# Changing a minibinder against a DUF3786 protein

The starting design was a minibinder of 65 residues, modelled with its N-terminal loop and several strands lying against a DUF3786 domain-containing protein from Bacillota. Every structure and effect described here was computed, and none was confirmed by experiment.

Target sequence: MLNDTTNNYLKACETWRQKILGMHIPELLDKLPELQCEEDYLTVKLFAKKFGMDLKTGVIVNLDDFSPAEIISQLNIYTFLWFSTPQARCTDLWVPFRELSGASPFAMAFEKNVLEPLAMTFSGQTEALSQAYETLGGTRLSHSDAGGLVKSFDSIPLKFLFWDGDDEFPAQANILYDRNATDFIHVESTVSLAMEGIERLAAVAGVAIKGPLFKM

Starting binder: MLFISDEFTLEEAEAKGREALENGTVEYAKDDHYEIVTAYLDGDVFVFARDEDGDLTLLWAARID

In the binder's loop, M1 rested on target L75 and E188, while F3 lay among target F106, E188, V191 and F214. Binder L2, I4 and D6 made backbone hydrogen bonds to target Y9, K215 and L213. From the strands, I36, V45, L59 and W60 met the target's helical stretch from P105 to N113. Each mutant was made from, and compared with, the working design, meaning the best one so far.

1. F8L was predicted to weaken binding. Binder F8, a loop residue, had only grazed target K215, yet the leucine mutant could not be placed reliably on the target. So slight a contact does not explain the loss.

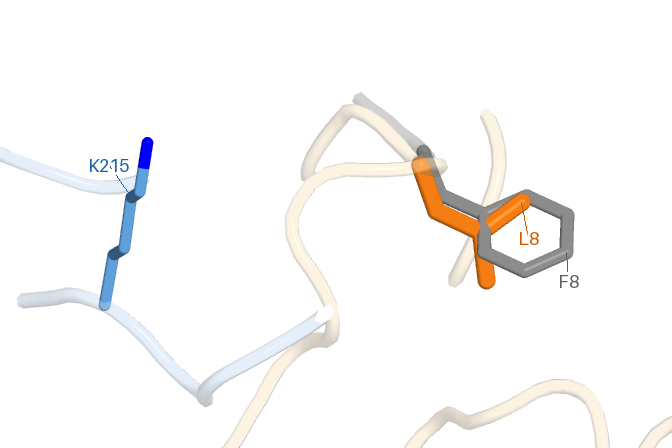
F8L beside target K215, with the old side chain gray, the new one orange and target residues blue. Throughout, dashed lines are the polar contacts of just the one model drawn; the text counts only contacts that most of the models share.

2. E7I also weakened predicted binding. The loop glutamate had just brushed target P212, and with isoleucine the binding arrangement became uncertain. A hydrophobic side chain may be a poor fit for a position so little covered by the target.

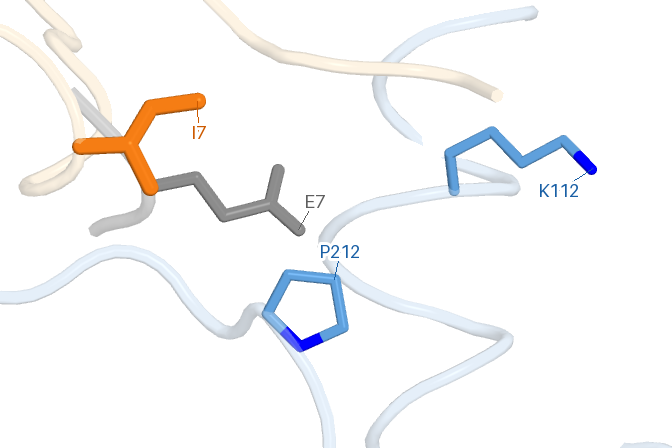
E7I near target K112 and P212.

3. With M1R, binding was predicted to weaken. Methionine had lain against target L75 and E188, its backbone hydrogen bonding to the latter, while arginine gave no dependable model. The site may prefer a flexible nonpolar chain to a charge, despite the nearby glutamate.

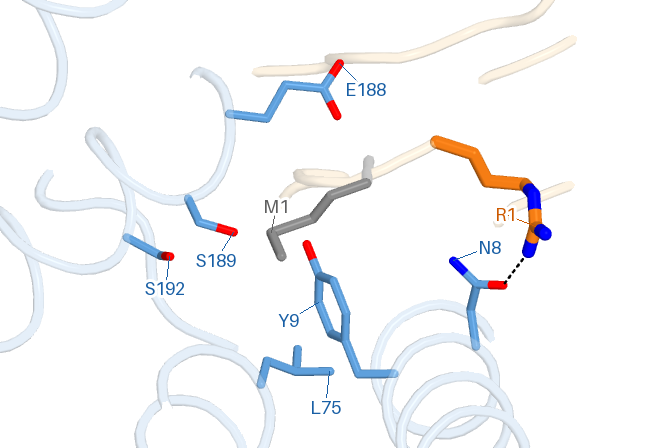
M1R among target Y9, L75, E188 and S189.

4. L2M left predicted binding about the same and was not kept. Methionine added contact with target N8 and preserved the hydrogen bond to target Y9. That bond uses the binder's backbone, which may be why either side chain served.

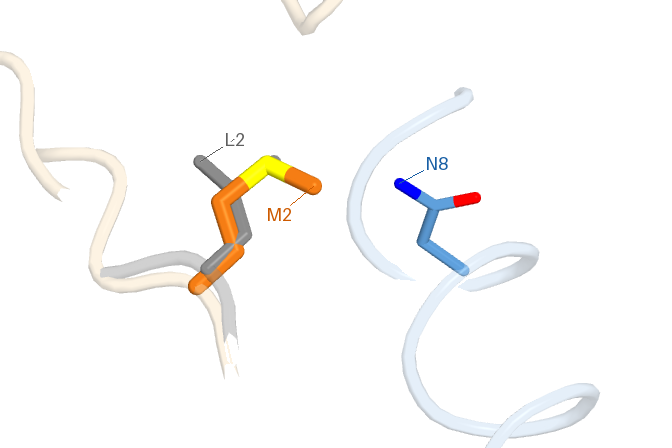
L2M next to target N8.

5. D6A made little difference to predicted binding. The loop aspartate had touched target P212, L213 and K215 and hydrogen bonded to L213, whereas alanine held no lasting contact. Binder M1 gained contact with target M216, and binder L10 a backbone hydrogen bond to target T5, perhaps compensating. D6 stayed.

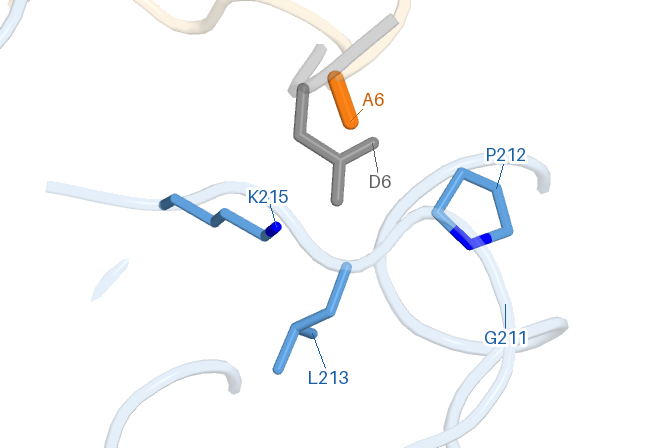
D6A with target P212, L213 and K215.

6. Together, L2M and I4F were predicted to weaken binding. The original loop residues had made backbone hydrogen bonds to target Y9 and K215, and the mutant had no reliable placement. Since L2M alone was neutral, suspicion falls on the bulky ring at position 4.

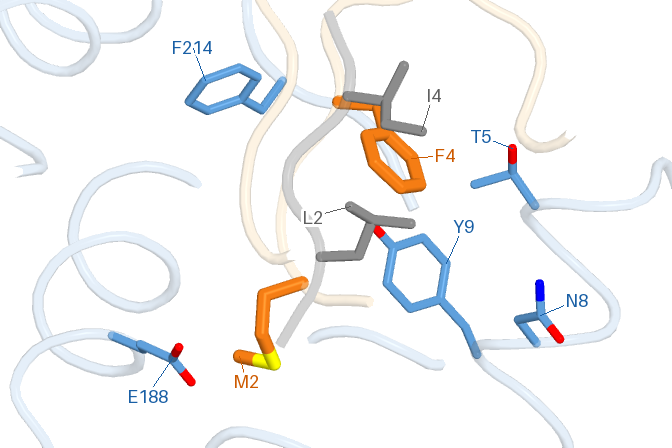
L2M and I4F near target T5, N8, Y9 and F214.

7. I4R lowered predicted binding strength. Isoleucine had paired its backbone with that of target K215, and with arginine the complex was too uncertain to interpret. A larger side chain, whether aromatic or charged, may disturb how this loop lies.

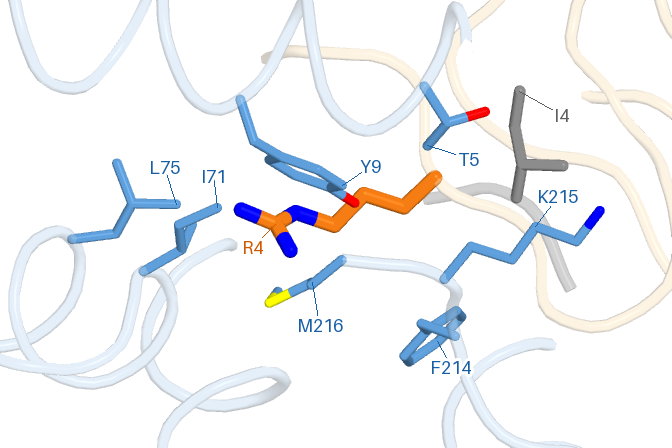
I4R laid onto the earlier design's pose, near target T5, Y9, F214 and K215.

8. Predicted binding held steady with L10D. Leucine, in the binder's first helix, had leaned on target D4. Aspartate hydrogen bonded to target D4 and T5 and formed a salt bridge with target K215, but also brought its negative charge close to that of D4. Repulsion and the cost of shedding water may have cancelled the gains. The starting design remained the working design.

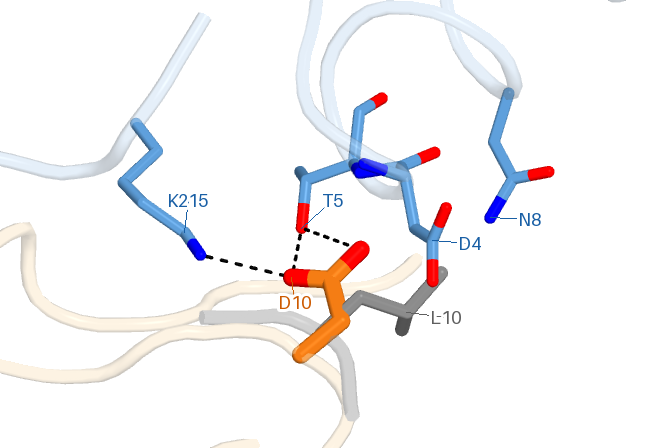
L10D with target D4, T5, N8 and K215.

9. W60L was predicted to strengthen binding greatly. Tryptophan, on the fourth strand, had covered target M108 and A109 and hydrogen bonded to target N113. With leucine the binder shifted, and the smaller side chain met target F106, A109 and F214, suggesting a closer fit into this hydrophobic patch. Binder M1 and L2 gained contacts, although binder D6 lost its backbone bond to target L213. This mutant became the working design.

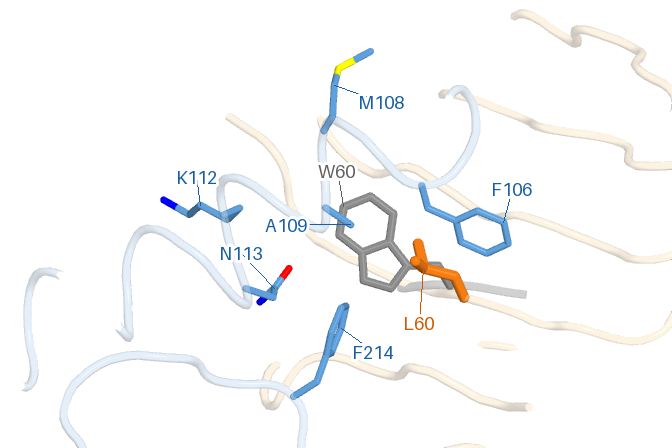
W60L among target F106, M108, A109, N113 and F214.

10. F3S with I36Y was predicted to weaken binding sharply. Binder F3 had been nestled among target E188, V191, S192, M195, F214 and M216, of which serine reached only F214. On the second strand, tyrosine kept isoleucine's contact with target P105, added F106 and hydrogen bonded to H186. Emptying the largely hydrophobic pocket is a plausible cause, though neither change was tried alone.

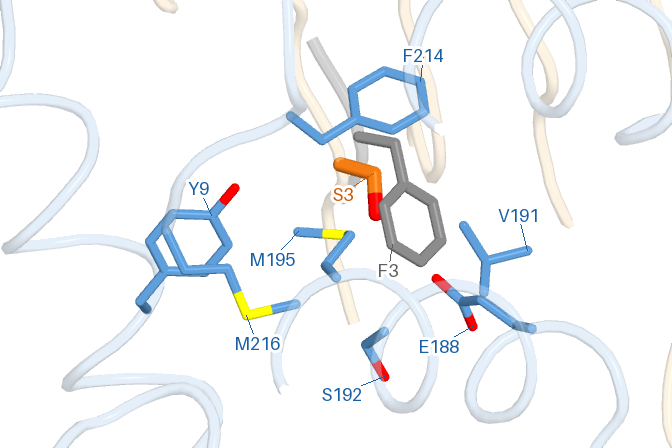
F3S with target E188, V191, S192, M195, F214 and M216.

11. Pairing D6L with H33N weakened predicted binding. Binder position 6 only skimmed the target before and after. Binder H33, in a loop, had rested on target F83 and H186, while asparagine made no consistent contact, and neighboring Y34 also lost hold of target H186. Losing these ring contacts may have mattered, but the changes cannot be separated.

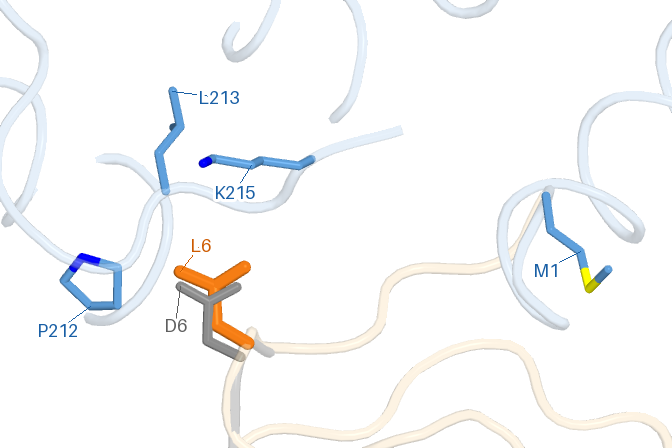
D6L near target P212, L213 and K215.

12. A large drop in predicted binding followed I4K with I64Y. Lysine, like isoleucine at position 4, hardly reached the target. Near the binder's C-terminus, tyrosine gave up the contact I64 had made with target M108. The binder shifted and its L60 parted from target F214, so either change may have unsettled the hydrophobic fit.

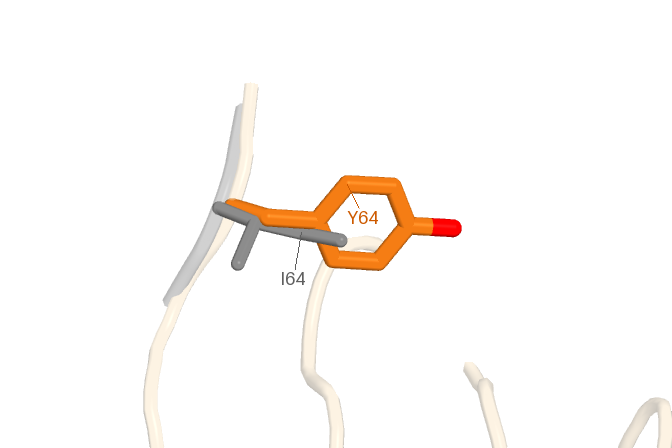
I64Y with the old binder laid onto the new pose and no target residue close enough to draw.

13. F8V and D31N together were predicted to weaken binding greatly, and left no trustworthy model of the complex. Binder F8 had lacked any stable target contact, while D31, also in a loop, had hydrogen bonded to target H186. Neutral asparagine might be a poorer partner for that histidine, or F8 might support the binder's own shape.

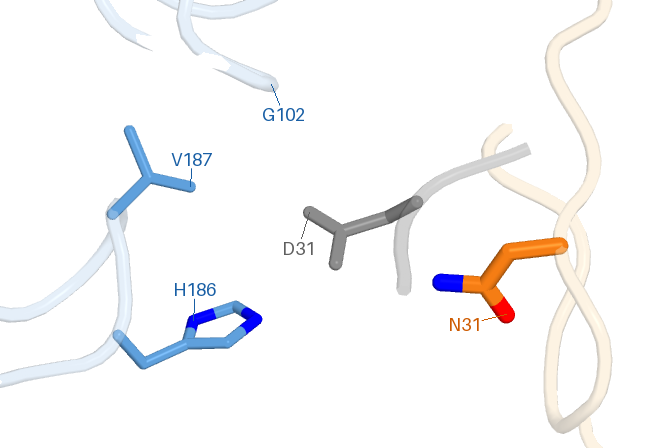
D31N laid onto the earlier design's pose, near target G102, H186 and V187.

14. For Y34H, the prediction was weaker binding. The loop tyrosine had pressed against target H186, and histidine kept no regular contact. Its smaller, more polar ring probably covered this surface less well.

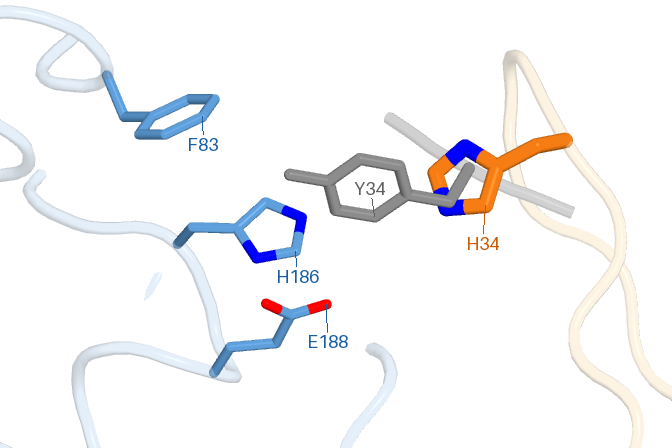
Y34H beside target F83, H186 and E188.

15. Combining S5L with A62R was predicted to weaken binding severely. Binder S5 in the loop and A62 on the fourth strand had both lightly touched target N113 and F214, and the mutant's position on the target was unclear. There may be too little room here for one or both larger side chains.

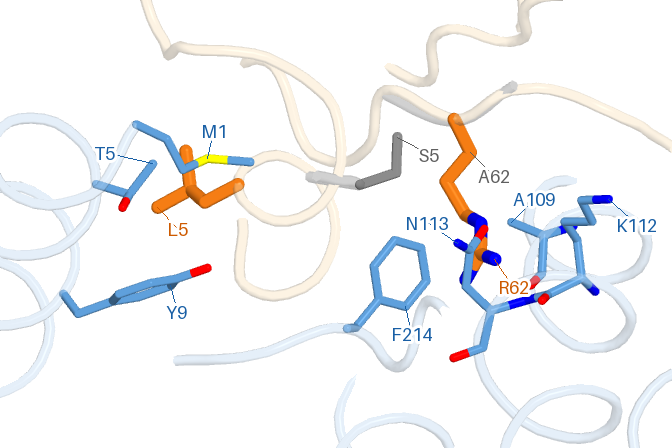
S5L and A62R laid onto the earlier design's pose, near target A109, N113 and F214.

16. H33Q had no clear effect on predicted binding and was not carried forward. Histidine had sat against target F83 and H186, whereas glutamine merely brushed H186. The ring at position 33 therefore seems dispensable, and its loss alone is unlikely to explain mutant 11.

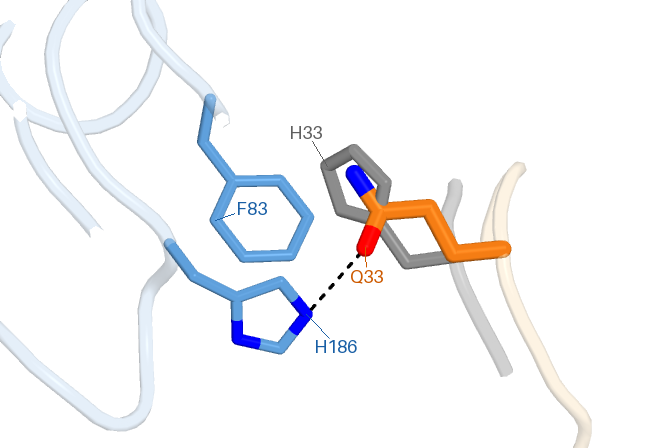
H33Q beside target F83 and H186.

17. D6P with I36Y was predicted to strengthen binding, and both were kept. Where aspartate had only grazed target K215, proline settled against target P212 and L213, possibly stiffening the loop. Tyrosine again extended the contact at target P105 to F106 and hydrogen bonded to H186. Binder S5 also gained a hydrogen bond to target N113. Neither change can take sole credit, but the same tyrosine contacts appeared in mutant 10, which points to F3S as the likely problem there.

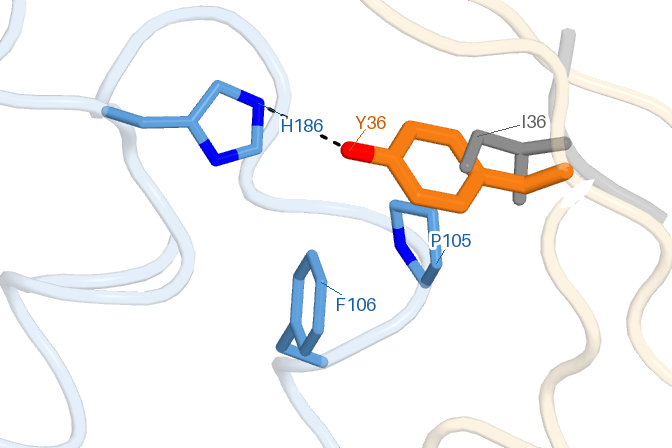
I36Y with target P105, F106 and H186.

The best design overall carried D6P, I36Y and W60L. It was predicted to bind far more strongly than the start, with a confidently modelled interface.

Final binder: MLFISPEFTLEEAEAKGREALENGTVEYAKDDHYEYVTAYLDGDVFVFARDEDGDLTLLLAARID

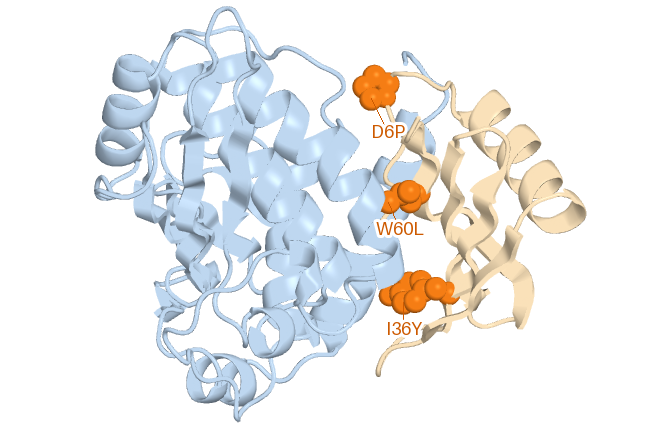
The whole final complex, with the target pale blue, the binder pale orange and the side chains changed by D6P, I36Y and W60L as orange spheres.

For this target, the predictions favor hydrophobic side chains sized to fit the surface around its F106 and F214. The clearest case is binder position 60, where leucine did far better than tryptophan. Paired changes also support a large nonpolar ring at position 3, reaching target V191 and M195, and proline at 6 together with tyrosine at 36, whose ring covers target P105 and F106 while it hydrogen bonds to H186. Around this core, the predictions favor methionine at 1 against target L75 and tyrosine at 34 against target H186.

They argue against arginine at binder position 1 or 4, and against E7I and F8L, even though those positions had little contact with the target. With less certainty, because the changes came in pairs, they favor small residues at 5 and 62, aspartate at 31 and isoleucine at 64. Positions 2, 10 and 33 each tolerated a substitution, and extra polar contacts beside a like charge brought no predicted gain.